Designing an antibody Fv against a Chlorobium DUF2188 protein

The target is a DUF2188 domain-containing protein from Chlorobium: MKIKQDRTVYVREDGLWVNQLNMDPWTATHHATQNDALFAAREMLKTDGGGELTLLSADGAVEFQEMVCP

The starting Fv, with heavy (HC) and light (LC) chains each numbered sequentially: VH: QVQLVQSGAEVKKPGASVKVSCKASGYTSLLWVDNWMRQAPGQGLEWMGWIQLIGGYTKYADKFQGRVTFTLDTSISTAYMELSRLRSDDTAVYYCARGNWRDYKLAYWGQGTLVTVSS VL: DVVMTQSPLSLPVTLGQPASISCRSSQSLYDSYNGNLLHWYLQKPGQSPQLLIYKASNRASGVPDRFSGSGSGTDFTLKISRVEAEDVGVYYCMQVLQAPYTFGQGTKLEIK

Backbone model:
């Protein structure tokens, strides 16, 4: 079984930034700023063996994707 | 505003497979998650699982693991649910419903697809 | 799995009278970032379910204000202040705290 560590960062309507684990979206961290959420996502990906990080715009479109290596 | 339109009713024999489609129109977002439910005649609602529009990641209820597959064709805004090795107790109306993780609610439901499994 | 228990299962009501439906969960549905992850749906005869109340107490768009939800943790209530003929159907609570998402057994509201 292949376990994916891919994460998505997006903003809620209340302004809170979310770093979600795509395979289990209930496993998420919440942050005051975009940069804090991105930092958390990158650190978790480095620790968890790497994977793809996606940043979404408020409209739900891709702003960027990057592969984060361990 | 999102509208979900499902494929028509199906009659199947035990042991066959069925593939139900769910075509979305209106507003779209990679934050959408398509959920599948079913409702046997005279019974309540049962959640089968979800598929995320971002990445196509799936979660299946344990009961259906190994028999159900969710897929997406994003070019035609359509989600699919395929249930294999059908048996008579799979007779139900199957629903797709779309939710946004931002809202944590299933606000948009398809009209339902009756699948009848009989010998 | 989170077990959702509704009462009553059958609810005959006189037009214009109030109605109340209870939903209990086998564990708390409260989440510190999202509140109470409990939704209410109405399935009118021959139709697909429609969202009435989300996160225990928020009315969905287009839902009349005679519908209200309350409760927290494990105990939730849907109230209809004055039942109308169009309110006939089966009411379901649904938890979305953790997979598998689960529904109550349903409460069939009928006009007597």
């Amino acid at each position: 079984m292949k376990i994916k560590q891919d994460r998505t960062v997006y903003v809620r309507e209340d302004g809170l930034w979310v770093n979600q684990l795509n395979m289990d979206p209930w496993t998420a961290t919440h942050h005051a700023t975009q940069n804090d959420a991105l930092f958390a996502a990158r650190e978790m990906l480095k620790t968890d063996g790497g994977g793809e990080l996606t940043l979404l715009s408020a409209d739900g479109a891709v702003e960027f994707q990057e592969m984060v290596c361990p | 505003q999102v509208q979900l339109v499902q494929s028509g009713a199906e009659v199947k024999k035990p042991g066959a497979s069925v593939k139900v489609s769910c075509k979305a129109s209106g507003y779209t977002s990679l934050l959408w998650v398509d959920n599948w439910m079913r409702q046997a005649p005279g019974q309540g609602l049962e959640w089968m699982g979800w598929i995320q529009l971002i990445g196509g990641y799936t979660k299946y209820a344990d009961k259906f693991q190994g028999r159900v597959t969710f897929t997406l064709d994003t070019s035609i805004s359509t989600a699919y649910m395929e249930l294999s090795r059908l048996r008579s107790d799979d007779t139900a109306v199957y629903y797709c419903a779309r939710g946004n993780w931002r809202d944590y609610k299933l606000a948009y439901w398809g009209q339902g697809t009756l699948v009848t499994v009989s010998s | 799995d989170v077990v959702m228990t509704q009462s009553p299962l059958s609810l005959p009501v006189t037009l214009g009278q109030p109605a109340s439906i209870s939903c209990r969960s086998s564990q708390s549905l409260y989440d510190s970032y999202n509140g109470n992850l409990l939704h209410w749906y109405l399935q009118k005869p021959g139709q697909s379910p429609q969202l009435l109340i989300y996160k225990a107490s928020n009315r969905a768009s287009g839902v009349p204000d005679r519908f209200s939800g309350s409760g927290s943790g494990t105990d939730f209530t849907l109230k209809i202040s004055r039942v109308e003929a169009e309110d006939v159907g089966v009411y379901y609570c649904m938890q979305v705290l953790q997979a598998p998402y689960t529904f109550g057994q349903g409460t069939k509201l009928e006009i007597k």

All structures and effects on binding described here are computed predictions, not laboratory measurements.

Variant 1. How do HC p.Tyr27Asn and HC p.Trp101Met affect the thermodynamic favourability of binding?

Result: It is predicted to go up, and this becomes the working design. HC Trp101 lies against target Pro25 and Trp26, whereas the flexible methionine settles on target Tyr10, and HC Tyr104 takes up contact with target Pro25. HC position 27 loses only a faint contact with target Asp59. The repacking may explain the gain, but neither mutation is tested alone.

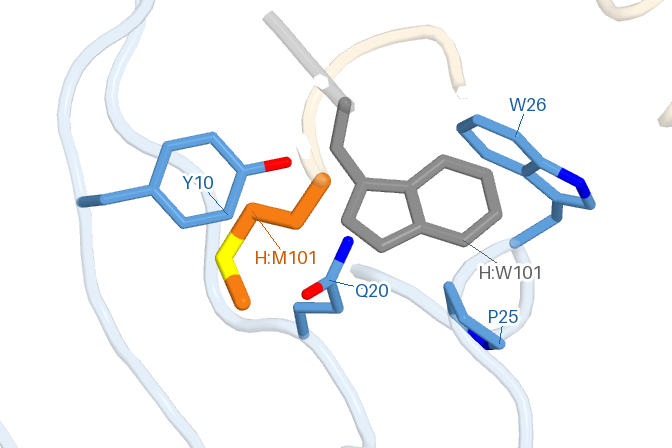
HC p.Trp101Met, with the old side chain gray, the new one orange, and target Tyr10, Pro25 and Trp26 blue. In every panel, a dashed line is a polar contact in that particular model; some don't hold up in repeat predictions, and the text doesn't count them.

Variant 2. Will the target be bound less tightly after HC p.Tyr57Phe and HC p.Asp103Leu?

Result: Yes, far less tightly in the prediction, which finds no reliable binding arrangement. HC Tyr57 rests on target Lys2, Asp6, Asn22 and Met23 and hydrogen-bonds to that aspartate, while HC Asp103 only grazes target Trp26. Losing the tyrosine hydroxyl is a plausible cause, though the leucine may contribute.

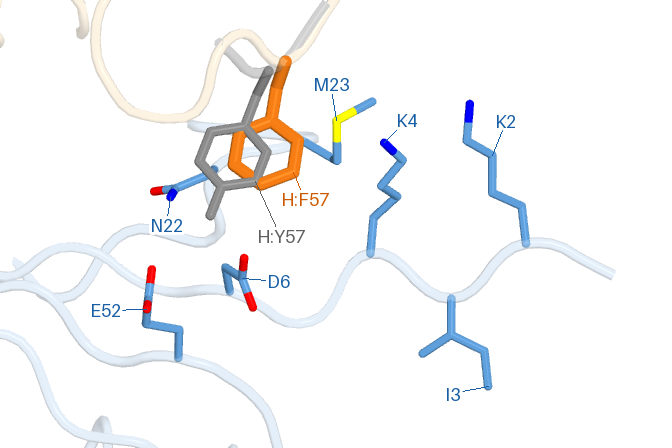
HC p.Tyr57Phe beside target Lys2, Asp6, Asn22 and Met23.

Variant 3. Do HC p.Met101Thr and LC p.Asn34Thr compromise binding?

Result: Yes, predicted binding is compromised. HC Thr101 replaces methionine's packing against target Tyr10 with hydrogen bonds to target Tyr10 and Gln20. LC position 34 leaves target Trp26, and HC Tyr104 leaves target Pro25. The new polar bonds may not repay the lost packing.

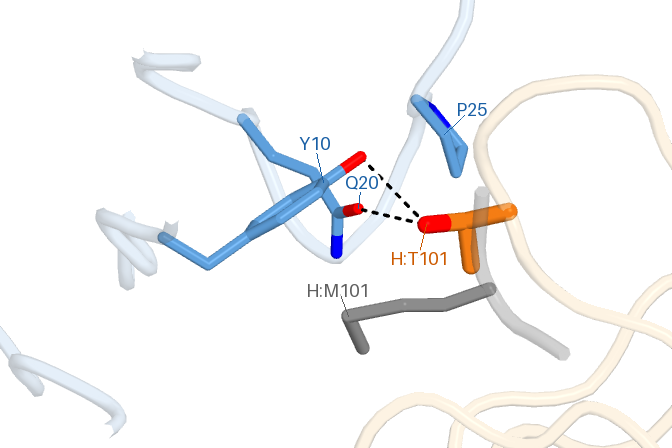
HC p.Met101Thr beside target Tyr10, Gln20 and Pro25.

Variant 4. What do HC p.Ile54Ser and HC p.Met101Trp do to binding?

Result: They severely impair modelled binding, leaving the Fv's placement uncertain. HC Ile54 covers Thr54 and Leu56 on a target strand, a surface that small, polar serine would fill poorly. HC Met101 contacts target Tyr10, but the starting design accommodates tryptophan there, so serine is the likelier culprit.

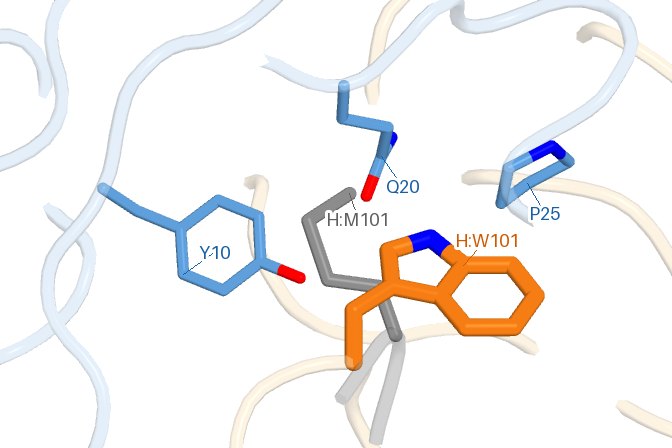
HC p.Met101Trp beside target Tyr10, Gln20 and Pro25.

Variant 5. Suppose HC p.Ser29Asp and HC p.Tyr57Met are introduced. What happens to binding?

Result: It is expected to weaken. HC Met57 still lies against target Asp6, Asn22 and Met23 but lacks tyrosine's hydrogen bond, again suggesting that the hydroxyl matters. HC position 29 skims target Asp59 and Gly60 before and after, though its new negative charge may suit that acidic loop poorly.

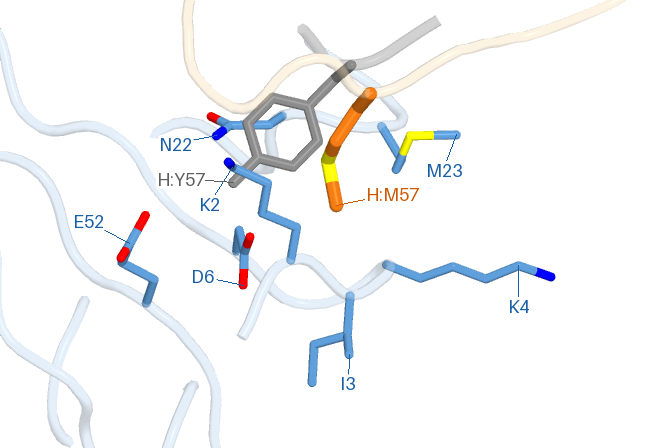
HC p.Tyr57Met beside target Lys4, Asp6, Asn22 and Met23.

Variant 6. How does binding shift if the Fv takes on HC p.Met101Trp and LC p.Val96Tyr?

Result: Predicted binding hardly shifts, so the working design stays. HC Trp101 keeps the contact with target Tyr10 and adds target Pro25, while LC position 96 loses its backbone hydrogen bond to target Trp26. The effects may cancel, or both may be small.

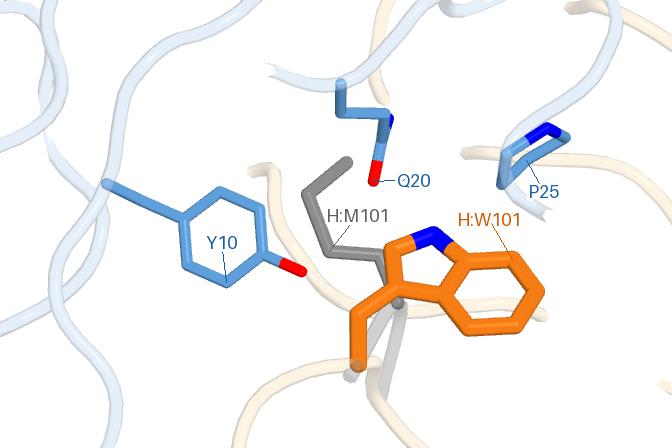
HC p.Met101Trp with target Tyr10, Gln20 and Pro25.

Variant 7. How is the favourability of binding affected by HC p.Ser29Tyr, HC p.Tyr104Leu and LC p.Leu37Thr?

Result: It drops sharply in the prediction, and no dependable complex emerges. In the working design, HC Tyr104 covers target Pro25 and Trp26, and LC Leu37 also meets that tryptophan. Shrinking both may uncover this hydrophobic loop, although added bulk at HC position 29, near target Asp59, could also interfere.

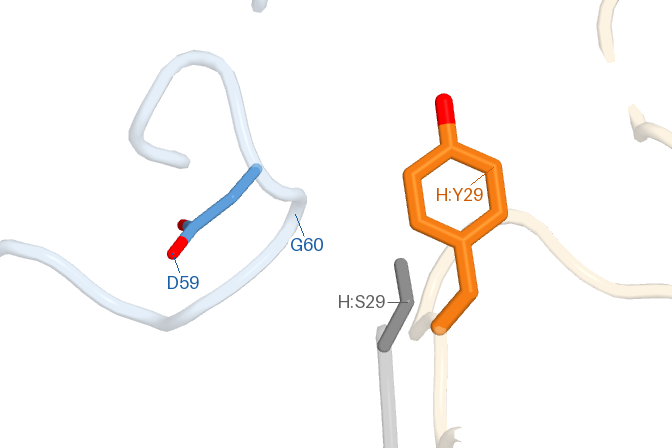
HC p.Ser29Tyr beside target Asp59 and Gly60.

Variant 8. Will the target be held less tightly after HC p.Leu31Gln, HC p.Lys59Leu and LC p.Tyr33Glu?

Result: Yes, predicted binding is much looser, with no trustworthy geometry. Beforehand, HC Leu31 nestles against target Tyr10, Leu56 and Gly60, LC Tyr33 lies on target Leu16 and His30, and HC Lys59 hydrogen-bonds to the backbone of target Met23. Making two packing residues much more polar probably hurts, but the three effects cannot be separated.

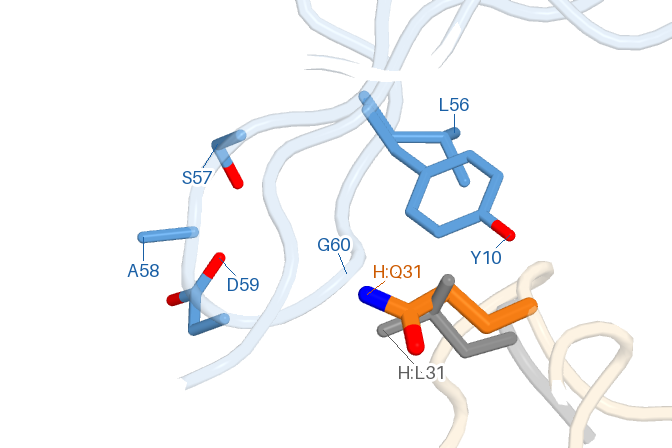
HC p.Leu31Gln beside target Tyr10, Leu56 and Gly60.

Variant 9. Is binding compromised by HC p.Leu53Ile and HC p.Arg102Lys?

Result: Yes, severely, according to a prediction that cannot place the Fv with confidence. HC Arg102 leans on target Tyr10 and hydrogen-bonds to the backbone of target Val11, which lysine may fail to reproduce without the flat guanidinium group. HC Leu53 has no lasting target contact, but a beta-branched replacement could distort its loop.

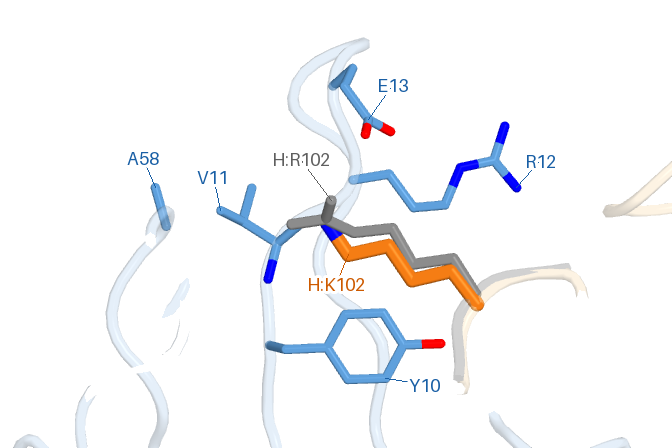
HC p.Arg102Lys beside target Tyr10, Val11 and Arg12.

Variant 10. What effect do HC p.Leu30Ile, HC p.Arg102Glu and LC p.Asn34Ser have on binding?

Result: They impair computed binding. HC Glu102 gains a salt bridge to target Arg12, but gives up target Tyr10 and sits near the like charge of target Glu13. HC position 30 loses its packing with target Leu56, and LC Ser34 only brushes target Trp26. The salt bridge apparently cannot offset these costs.

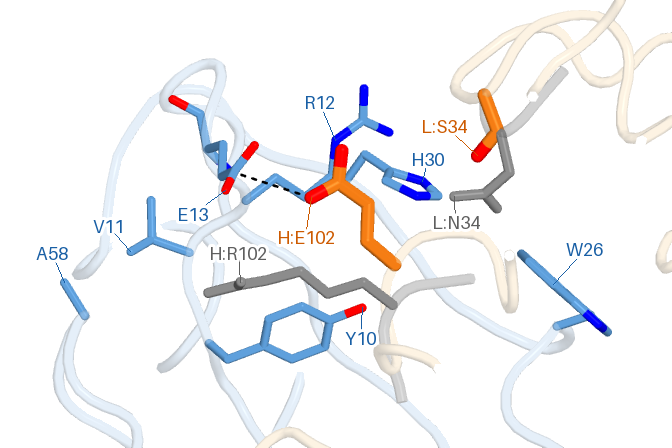
HC p.Arg102Glu and LC p.Asn34Ser beside target Tyr10, Arg12, Glu13 and Trp26.

Variant 11. Suppose the Fv carries HC p.Tyr104Leu and LC p.Ala99Leu. What happens to binding?

Result: It is predicted to weaken. HC Leu104 retains target Trp26 but loses target Pro25, and the backbone hydrogen bond between LC Leu97 and target Trp26 disappears. LC position 99 makes no stable contact either way. A broad ring at HC position 104 may cover this loop better.

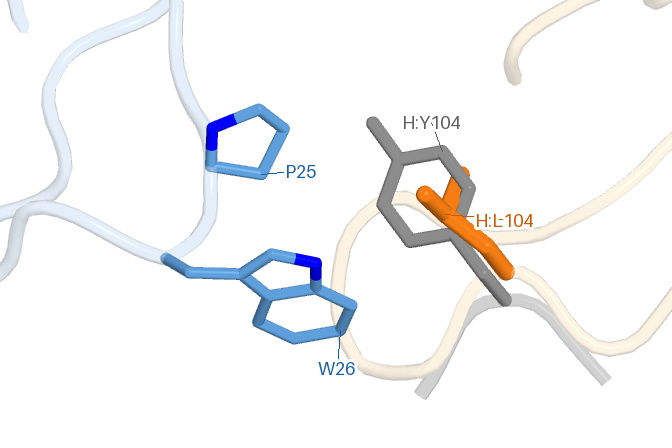
HC p.Tyr104Leu beside target Pro25 and Trp26.

Variant 12. How does binding shift with HC p.Ile54Tyr and LC p.Leu97Met?

Result: Modelled binding weakens greatly, and the bound arrangement is unresolved. Tyrosine may be too bulky where HC Ile54 meets target Thr54 and Leu56; together with variant 4, this suggests a need for a medium-sized hydrophobic residue. LC Leu97 bonds to target Trp26 through its backbone, which methionine could disturb indirectly.

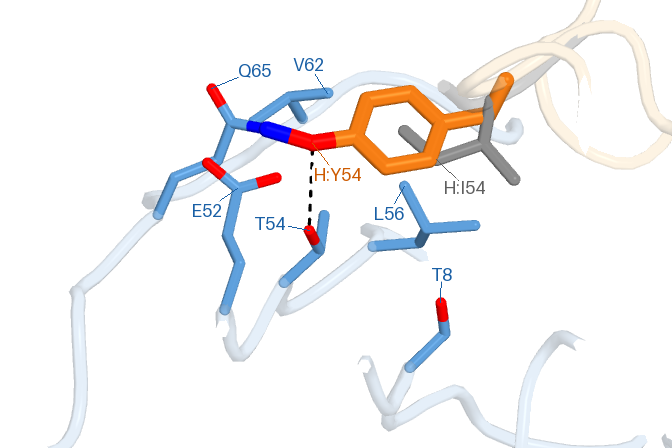
HC p.Ile54Tyr beside target Thr8, Thr54 and Leu56.

Variant 13. How do HC p.Leu31Asp and HC p.Lys59Phe affect the favourability of binding?

Result: It is predicted to fall steeply, with no convincing fit. Replacing HC Leu31 would bury a charge against target Tyr10 and Leu56, and phenylalanine cannot make HC Lys59's bond to the target Met23 backbone. Variant 6 loses that bond without evident cost, which points towards the aspartate.

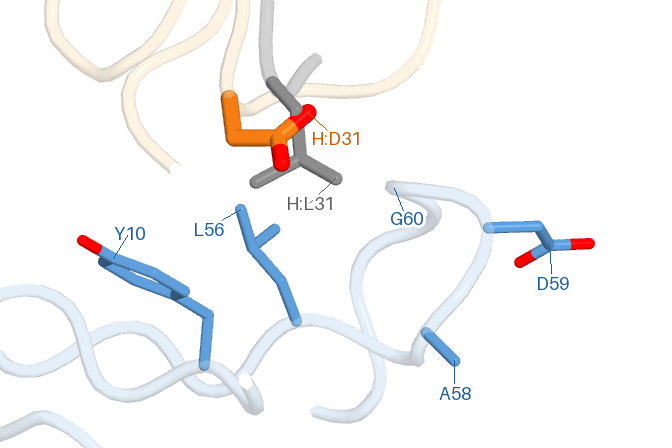
HC p.Leu31Asp, overlaid on the working design's pose, beside target Tyr10, Leu56 and Gly60.

Variant 14. Will the target be bound less tightly after HC p.Arg102Tyr and HC p.Tyr104Trp?

Result: No, more tightly in the prediction, and both mutations enter the working design. HC Tyr102 keeps target Tyr10, adds packing against target Arg12, and hydrogen-bonds to the target backbone at Glu13 instead of Val11. HC Trp104 holds target Pro25 but loses target Trp26. Hydrogen bonds also appear between HC Gln52 and target Gln20, and between LC Asn34 and target Arg12. A neutral ring plausibly suits that arginine's surroundings better than another positive charge, though either mutation could drive the gain.

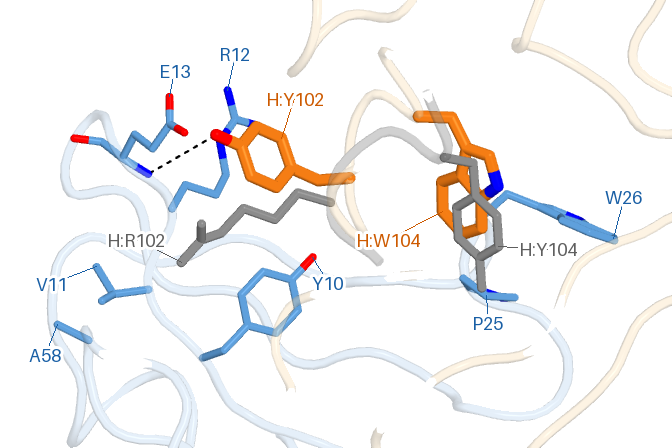
HC p.Arg102Tyr and HC p.Tyr104Trp beside target Tyr10, Arg12, Glu13, Pro25 and Trp26.

Variant 15. Do HC p.Ser29Thr and HC p.Gly56Ser compromise binding?

Result: Yes, computed binding suffers. HC Thr29 meets target Asp59 and Gly60 more fully than serine does, but HC position 56 loses its backbone hydrogen bond to target Lys2. Glycine may permit a loop shape that serine disfavours.

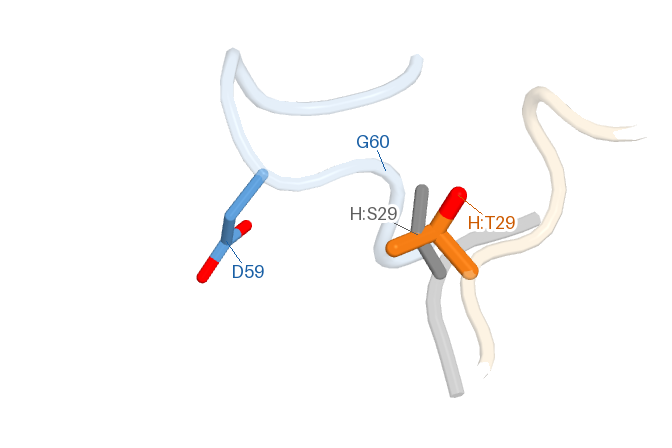
HC p.Ser29Thr beside target Asp59 and Gly60.

Variant 16. What do HC p.Asn27Met, HC p.Tyr102Trp and LC p.Asn34Thr do to binding?

Result: They enhance predicted binding, and all three join the working design. HC Trp102 gives up tyrosine's hydrogen bond but spreads across target Tyr10, Arg12 and Glu13. LC Thr34 preserves the hydrogen bond to target Arg12, whose charge is no longer close to LC Lys55. HC position 27 still lacks a consistent contact. The larger ring may help, though its share is not isolated.

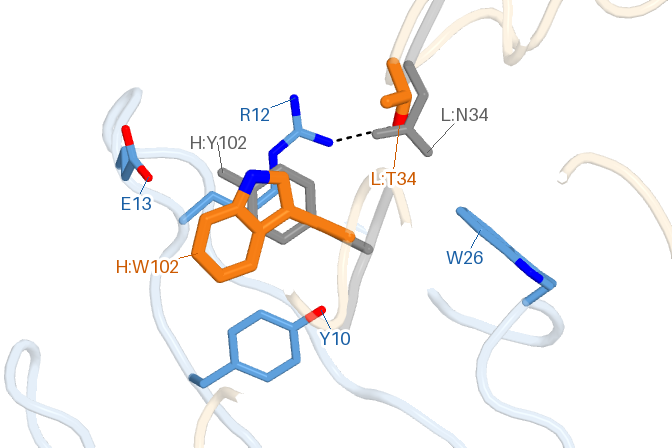
HC p.Tyr102Trp and LC p.Asn34Thr beside target Tyr10, Arg12 and Glu13.

Variant 17. Suppose HC p.Trp102Arg and LC p.Thr34Asp are introduced. What happens to binding?

Result: It is expected to weaken greatly, so neither is kept. LC Asp34 turns a hydrogen bond to target Arg12 into a salt bridge, but HC Arg102 loses tryptophan's packing and brings a positive charge near that same residue. HC Gln52 also releases target Gln20. Lost packing and repulsion probably outweigh the new pairing.

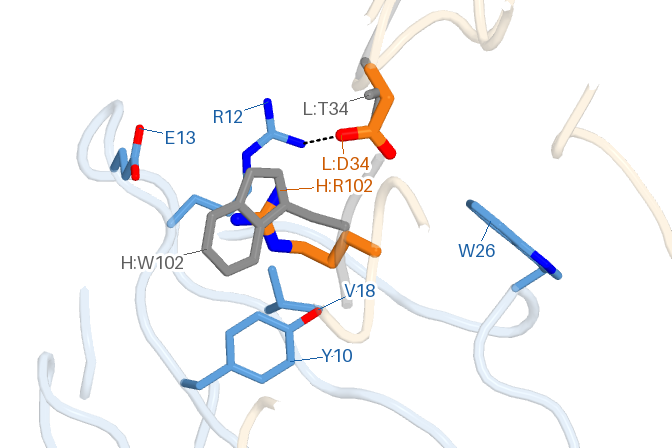
HC p.Trp102Arg and LC p.Thr34Asp beside target Tyr10, Arg12 and Glu13.

The best design overall is variant 16: VH: QVQLVQSGAEVKKPGASVKVSCKASGMTSLLWVDNWMRQAPGQGLEWMGWIQLIGGYTKYADKFQGRVTFTLDTSISTAYMELSRLRSDDTAVYYCARGNMWDWKLAYWGQGTLVTVSS VL: DVVMTQSPLSLPVTLGQPASISCRSSQSLYDSYTGNLLHWYLQKPGQSPQLLIYKASNRASGVPDRFSGSGSGTDFTLKISRVEAEDVGVYYCMQVLQAPYTFGQGTKLEIK

Relative to the start, it carries HC p.Tyr27Met, HC p.Trp101Met, HC p.Arg102Trp, HC p.Tyr104Trp and LC p.Asn34Thr. It is predicted to bind far better, with moderate confidence in the modelled interface.

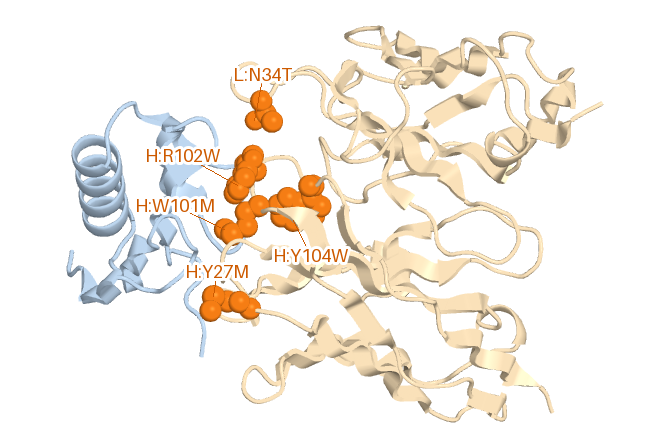
The final complex, with the target pale blue, the Fv pale orange, and side chains that differ from the start as orange spheres.

For this target, the predictions favour broad packing supported by a few hydrogen bonds, although every preference is inferred from combined mutations. In the third HC loop, they favour a large neutral aromatic at 102 over target Tyr10, Arg12 and Glu13, an aromatic at 104 over target Pro25 and Trp26, and a sizeable hydrophobic residue at 101. Aliphatic HC Leu30, Leu31 and Ile54 suit the target strand surface around Tyr10, Thr54 and Leu56, while LC Tyr33 covers target Leu16 and His30 and LC Leu37 meets target Trp26. The favoured hydrogen bonds join HC Tyr57 to target Asp6, HC Gln52 to target Gln20, and a small neutral polar residue at LC 34 to target Arg12. The predictions discourage polar replacements at HC 31, large size changes at HC 54, replacing HC Gly56 or Tyr57, and trading packing for a salt bridge to target Arg12.